The target is a cupin type-2 domain-containing protein from Halobacteria.

Target sequence: MSAYKQVNYNEIEPVSGAMHALGDSLDSKQVGVSVVRCDPGWRNMPHDHAENDHEEIYILIDGEATVVIDDDEITMESGDAVWIEPSATRQIRNSDTESAFVLVSAPASRCVAASCEGDDDFWSIEGFVG

Starting minibinder: RYFDEDDPEDYELWRKAYRLFQRWRERGDEEAYREFLRYKAEYKRRFPEWTEKDDRDLFYGQG

Structure prediction before any mutation:
């Protein structure tokens, strides 16, 4: 088994006309990643991840878009990121121009370390000494 | 007729099925899968023009 896998998202047939899910090609275990190339006016269904308990981060890497989270409309510009708790209803509403997102997800409550007690800050760089 | 995402009854039917689908995918909940299949049968009855692509888009293509 190789130590890595590589894919170009353009090789992946999109779902919903926009979404290139990388997980199957990369065989990722804990992290879900999708590249979403949104045509003008594209939108998905309002939905949540309460039943699979996944947290998500949407990163807008090109263009402009609105993300609706519950009743809040959030205007995003290229470079913006938003974290979304699993139970929140979310929807992308693209603008009148093309945009692109990277969606990153992982189980919110599942622990992968041998001991998770005290690992709540595990991604934090506070106190890191290089 | 076609599924209309702006129709509240259509949306709620999908959302219930979507939640069962997500539970099955995450946890292997076989009861959730059987209930999900019942909702898919309801889709076919209500939306006879429903295709395999529509299934993929609605259950795998939302994010």
């Amino acid at each position: 088994m190789s130590a890595y896998k590589q894919v170009n998202y353009n090789e992946i047939e999109p779902v919903s006309g926009a979404m290139h899910a990388l997980g199957d090609s990369l065989d990722s275990k804990q992290v879900g990643v999708s590249v979403v190339r949104c045509d003008p006016g594209w939108r998905n269904m309002p939905h949540d991840h309460a039943e699979n308990d996944h947290e998500e981060i949407y990163i807008l890497i090109d263009g402009e878009a609105t993300v609706v989270i519950d009743d809040d409309e959030i205007t995003m510009e290229s470079g913006d990121a938003v974290w979304i708790e699993p139970s929140a209803t979310r929807q992308i509403r693209n603008s009148d121009t093309e945009s692109a997102f990277v969606l990153v997800s992982a189980p919110a409550s599942r622990c992968v370390a041998a001991s998770c007690e005290g690992d709540d800050d595990f991604w934090s760089i506070e106190g890191f000494v290089g | 007729r076609y599924f209309d995402e702006d129709d509240p009854e259509d949306y709620e039917l999908w959302r219930k099925a979507y939640r069962l689908f997500q539970r099955w995918r995450e946890r292997g909940d076989e009861e959730a899968y059987r209930e999900f299949l019942r909702y898919k049968a309801e889709y076919k009855r209500r939306f006879p023009e429903w295709t395999e692509k529509d299934d993929r888009d609605l259950f795998y293509g939302q994010g």

Nothing here was measured in a lab: every structure and every effect on binding is a model's prediction.

Trial 1 makes Y18K+G61Y in the starting binder, which serves as the template until something beats it. Y18 rests against target H47, and G61's backbone hydrogen-bonds to target S16. The predicted interface is less stable after the change. No reliable pose emerges, so neither mutation can be singled out.

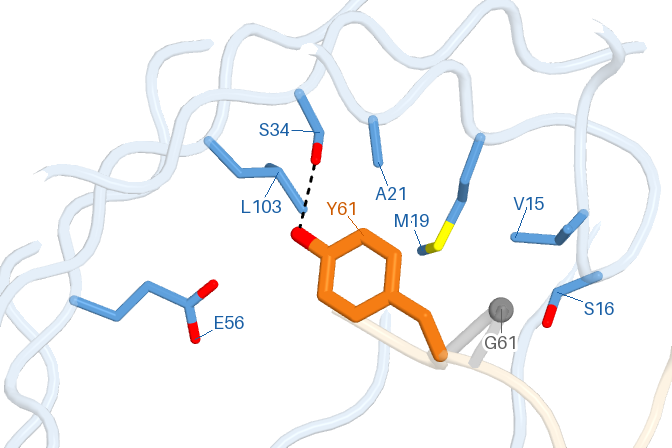
G61Y near target S16 and M19, with the old residue gray, the new one orange and the target's residues blue. The close-ups each come from a single predicted structure, whose polar contacts are dashed; some don't hold up in repeat predictions, and the text doesn't count them.

Trial 2, R15Q, replaces an arginine that forms a salt bridge with target D48 and a hydrogen bond with T89. The modelled complex shows impaired binding. Its geometry is uncertain, but neutral glutamine cannot reproduce the charge pair, which may explain the loss.

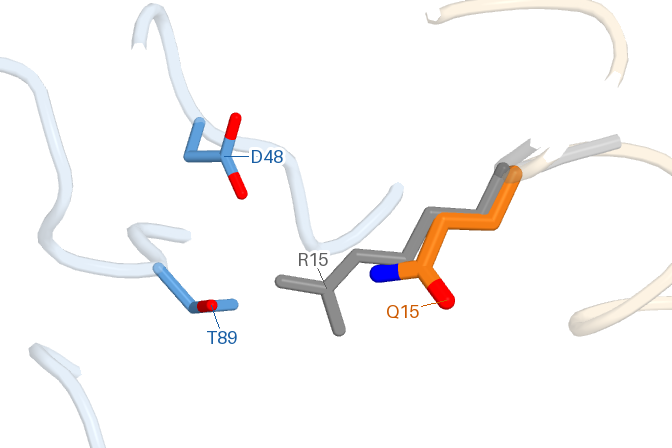
R15Q beside target D48 and T89.

Trial 3 is E26W+Q62Y+G63H. E26 touches target N52 and H54, while the binder's tail residues Q62 and G63 hydrogen-bond along the target's N44–H49 loop. Predicted affinity declines. W26 lies against N52 and H54, and H63 reaches target M19, S34 and L103, but Y62 keeps none of glutamine's hydrogen bonds. The extra packing may not repay that cost.

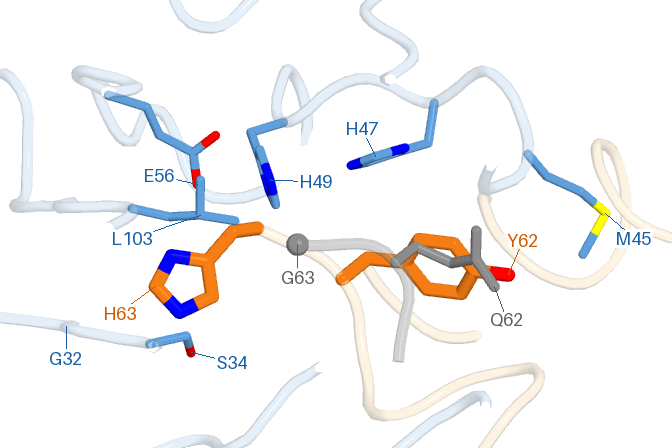
Q62Y+G63H among target S34, M45, H47 and L103.

Trial 4 brings F3I+E5K+R15K. F3 and E5 sit against target M45, and E5 and R15 pair with target R43 and D48 respectively. Set against the template, the variant has inferior predicted binding, and its placement is unclear. Putting lysine near the positive R43 is one possible cause.

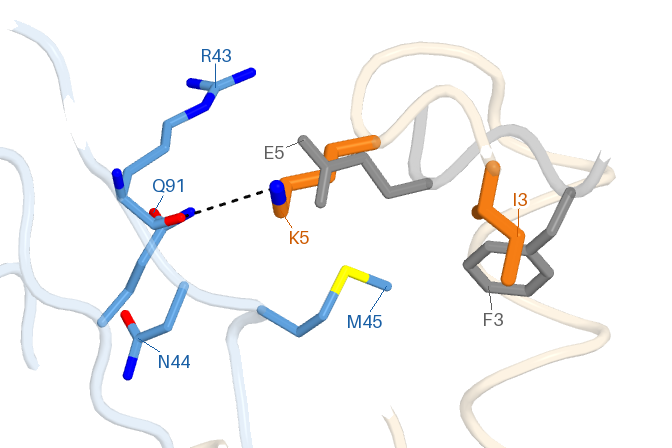
F3I+E5K near target R43 and M45.

Trial 5 combines R23P+E26R+Y60H. R23 forms a salt bridge with target E51, E26 contacts N52 and H54, and Y60 grazes V15 and M19. The computed interface is less stable. There is no dependable pose to inspect, though proline removes the charge and could distort the binder's first helix.

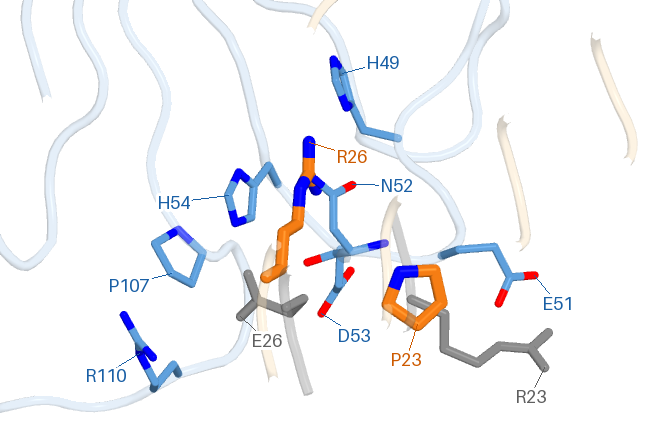
R23P+E26R laid onto the template's pose, near target E51, N52 and H54.

Trial 6, E26H+Q62E, alters the binder's contact with target N52 and H54 and the glutamine lying along M45 and H47. The complex is predicted to show impaired binding. E62 keeps glutamine's contacts, but H26 loses the hydrogen bond to H54, and binder Q22 loses its bond to N52. These losses may contribute, as may the tail's added charge.

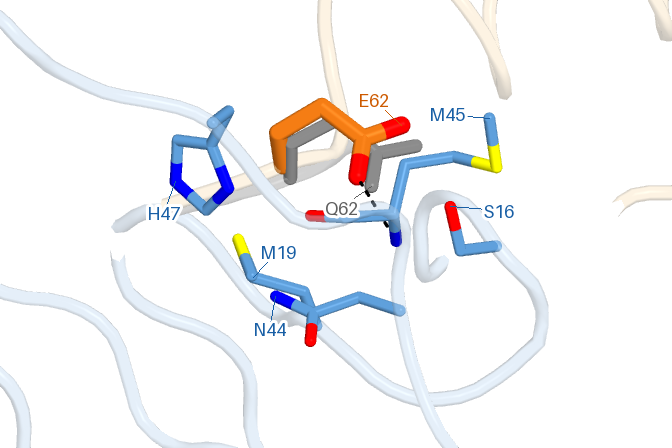
Q62E beside target N44, M45 and H47.

Trial 7 is G63V, at the terminal glycine whose backbone bonds to target H47 and H49. Modelled affinity declines, and the binder finds no convincing position. A branched side chain may keep the chain end from settling between the histidines.

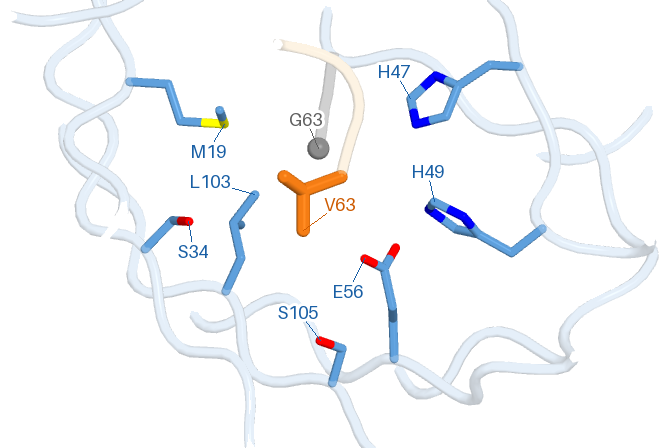
G63V near target M19, H47 and H49.

Trial 8 makes R23I+E26R+D57T. R23 pairs with target E51, E26 meets N52 and H54, and D57 hydrogen-bonds to S16. Compared with the template, predicted binding is inferior. The binder shifts, I23 makes no lasting contact, and R26 and T57 only brush N52 and S16. New contacts from binder R56 apparently fail to compensate.

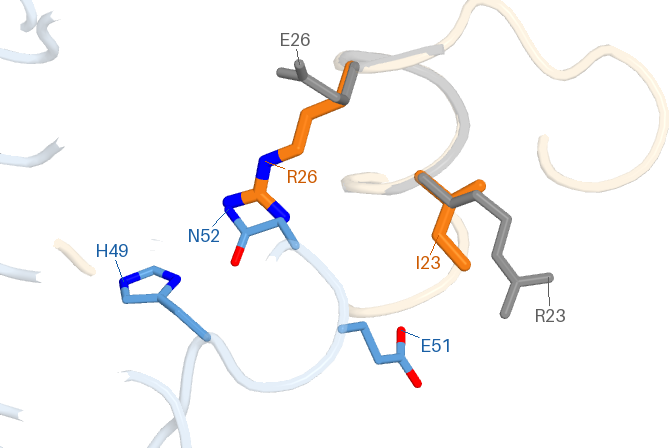
R23I+E26R near target E51 and N52, with the old binder laid onto the new pose.

Trial 9 is D6L+Y18Q+G63S. D6 forms a salt bridge with target R43, while Y18 and G63 both engage H47. The modelled interface is less stable. In a shifted pose, L6 finds target M45 and S63 reaches M19, Y58 and G130, but Q18 hardly meets H47. Both binder salt bridges to R43 disappear, probably adding to the cost.

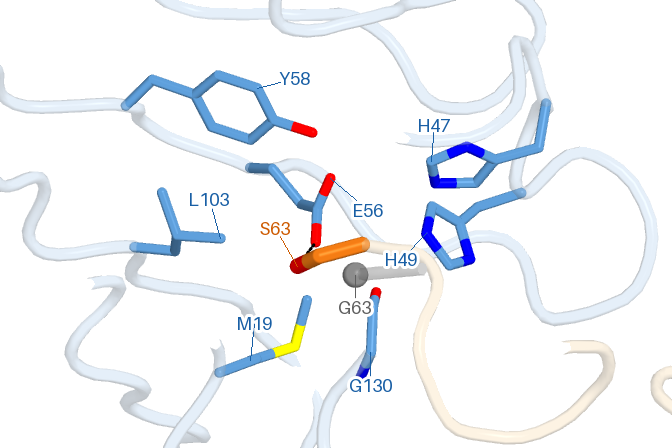
G63S near target H47, Y58 and G130, with the old binder laid onto the new pose.

Trial 10, F3K+R23Y, replaces the ring against target M45 and the arginine paired with E51. The complex shows severely impaired binding in the prediction. No trustworthy pose results, but giving up a hydrophobic contact and a salt bridge together could account for the large drop.

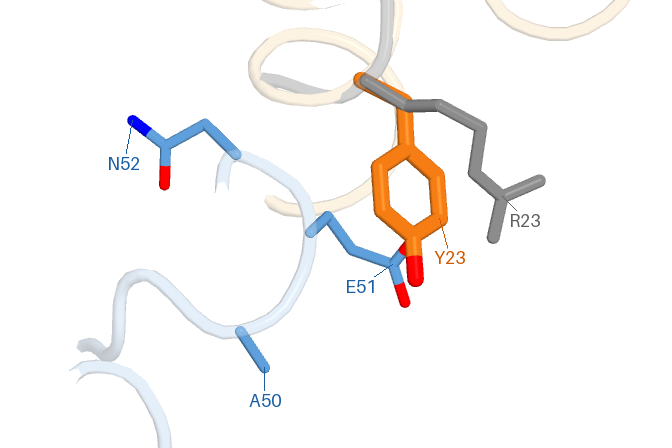
R23Y laid onto the template's pose, beside target A50, E51 and N52.

Trial 11, G63I, returns to the glycine bonded to target H47 and H49. Predicted affinity falls. Isoleucine touches target M19, but the pose moves and the tail loses backbone bonds to S16, N44 and H47. Every replacement tried here belongs to a poorer variant, suggesting that glycine's small size and flexibility suit the site.

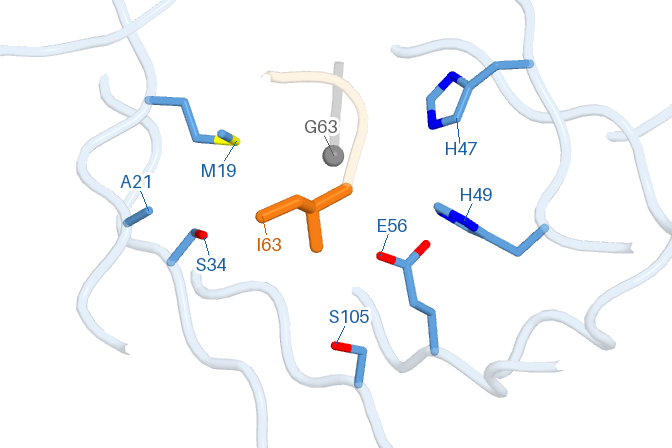
G63I among target M19, H47 and H49.

Trial 12 tests Y18R, at the tyrosine lying against target H47. Next to the template, its computed binding is inferior. The pose is unresolved, but since lysine and glutamine also appeared in poorer variants, H47 may prefer an aromatic neighbour.

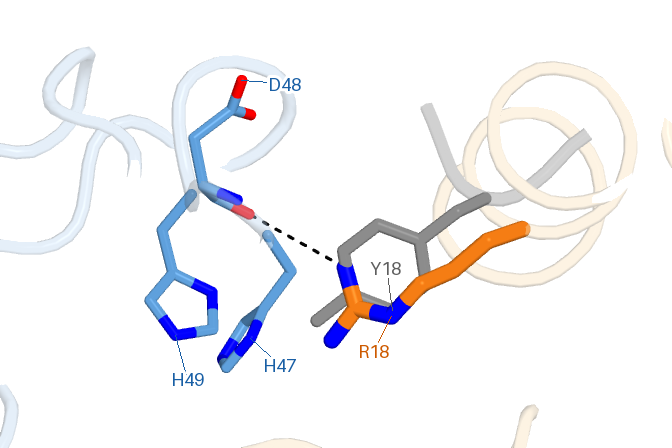
Y18R beside target H47, D48 and H49.

Trial 13, R23A, trims an arginine that pairs with target E51. The interface is expected to be less stable. Alanine scarcely reaches E51, and although binder R27 picks up a salt bridge there, it seems an incomplete substitute for R23's charge and packing.

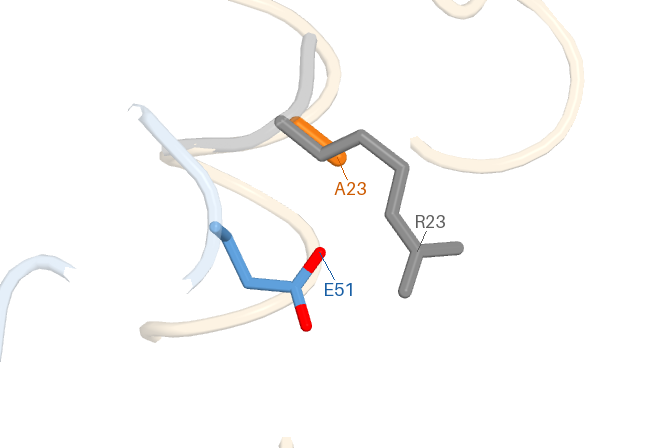
R23A beside target E51.

Trial 14, Q62G, removes the side chain that lies across target M45 and H47. The modelled complex shows impaired binding, with no well-defined pose. Lost packing and a floppier tail, now three glycines in a row, are both plausible causes.

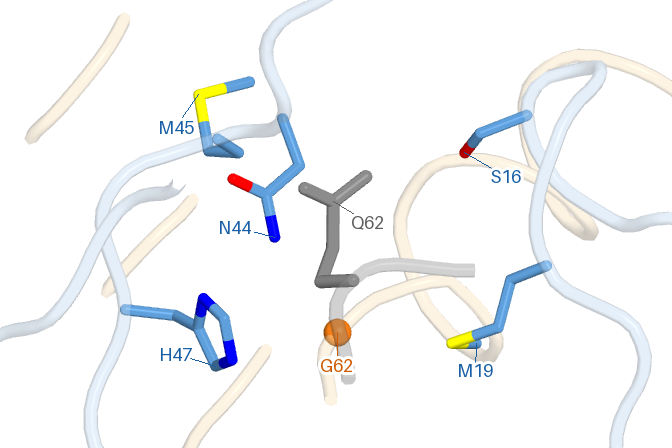
Q62G near target N44, M45 and H47.

Trial 15 is Q22E+R56Y. Q22 hydrogen-bonds to target N52, and R56 leans on V15. Predicted affinity holds roughly steady. E22 bonds to target H49 instead and Y56 still covers V15, which looks like an even trade. The starting design remains the template.

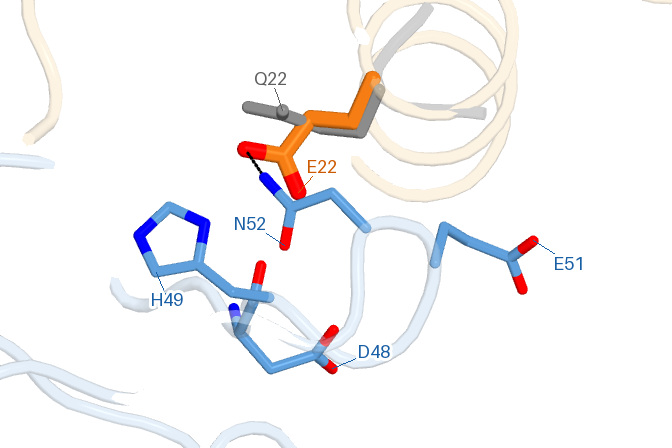
Q22E near target H49 and N52.

Trial 16, Y60M, changes a tyrosine in the binder's third helix that only skims target V15 and M19. Set against the template, its predicted binding is superior, and it becomes the new template. M60 nestles against target F122 and W123, while binder R25 gains contacts with S109 and R110. Flexible, nonpolar methionine probably fits this aromatic patch better than a rigid ring does.

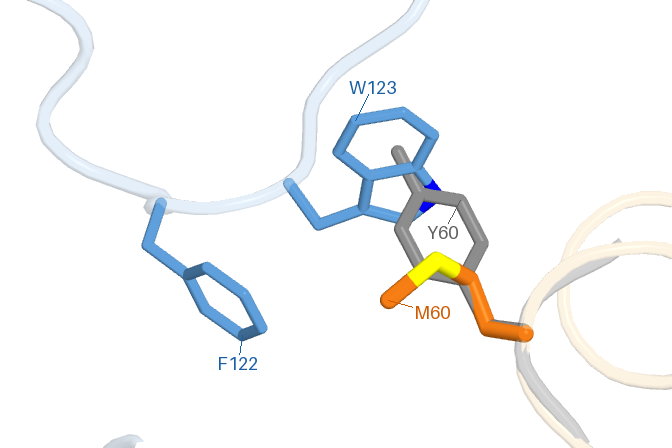
Y60M beside target F122 and W123, with the old binder laid onto the new pose.

Trial 17 adds Y11M+E26Y+D55F. Y11 lies on target M45 and P46, E26 now touches N52 and S109, and D55 has no regular partner. The predicted interface is more stable, so all three carry forward. M11 preserves the packing, Y26 spreads across target E51, N52, S109 and R110, and F55 meets F128. Broader packing may be the reason, though no mutation is isolated. Earlier variants with tryptophan or histidine at binder position 26 fared worse, so a ring there is no guarantee.

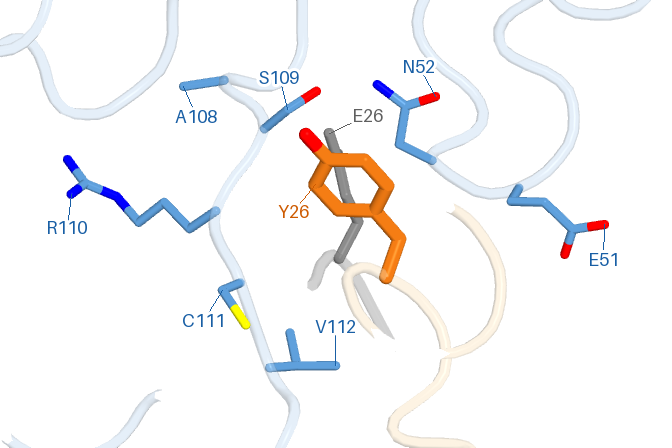
E26Y among target E51, N52, S109 and R110.

Trial 18 makes E5I+Y43F. E5 pairs with target R43 and hydrogen-bonds to Q91, while binder Y43 has no persistent target contact. The modelled complex shows improved binding, and both mutations are kept. I5 settles against target M45, binder D6 regains the R43 salt bridge it lost in the previous trial, and F43 stays off the interface. The binder may be gaining a hydrophobic contact while still satisfying R43, although an indirect effect of F43 is possible.

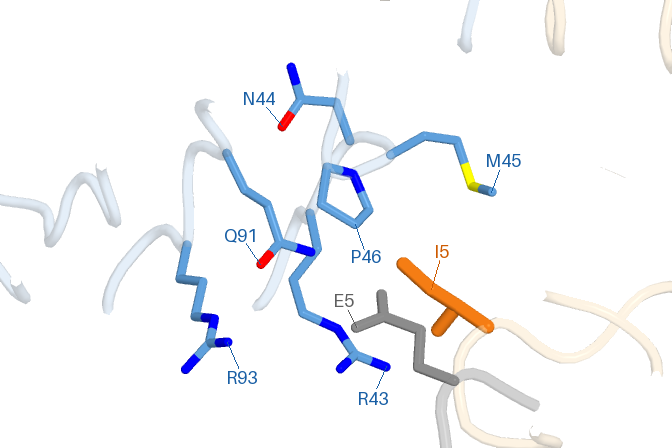
E5I near target R43, M45 and Q91.

The best design carries E5I+Y11M+E26Y+Y43F+D55F+Y60M and is predicted to bind far better than the start.

Final sequence: RYFDIDDPEDMELWRKAYRLFQRWRYRGDEEAYREFLRYKAEFKRRFPEWTEKDFRDLFMGQG

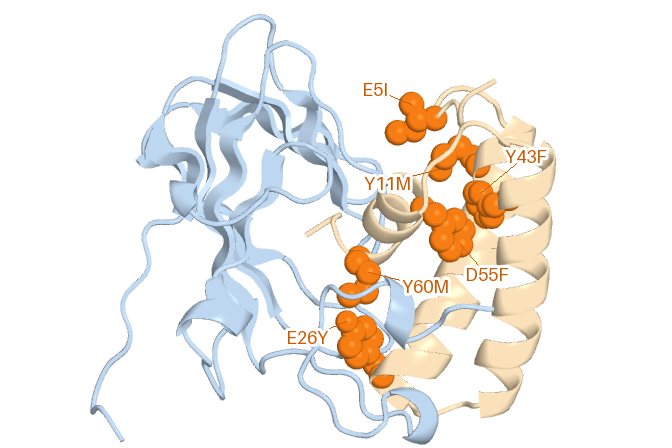
The final complex, with the target pale blue, the binder pale orange and the mutated side chains as orange spheres.

The predictions favor a binder that covers target M45 and P46 with hydrophobic side chains, here F3, I5, M11, W14 and L58, and sets the aromatic Y18 against target H47. Around that patch, they favor complementary charges: binder D6 facing target R43, and R19, R23 and R27 facing the acidic D48–E51 stretch. Methionine at binder position 60, against target W123, is the one gain traced to a single mutation. Y26, spanning the target's N52 and S109 loops, has support only in combination.

The predictions also favor keeping D57 on target S16 and leaving the G61–Q62–G63 tail intact, with its backbone bonded to target S16, N44, H47 and H49. They argue against adding a side chain at binder position 63, stripping the one at 62, swapping Y18 for a flexible polar residue or removing R23's charge. Replacing R15 is also unfavorable in the starting design, although it makes no clear contact in the final one.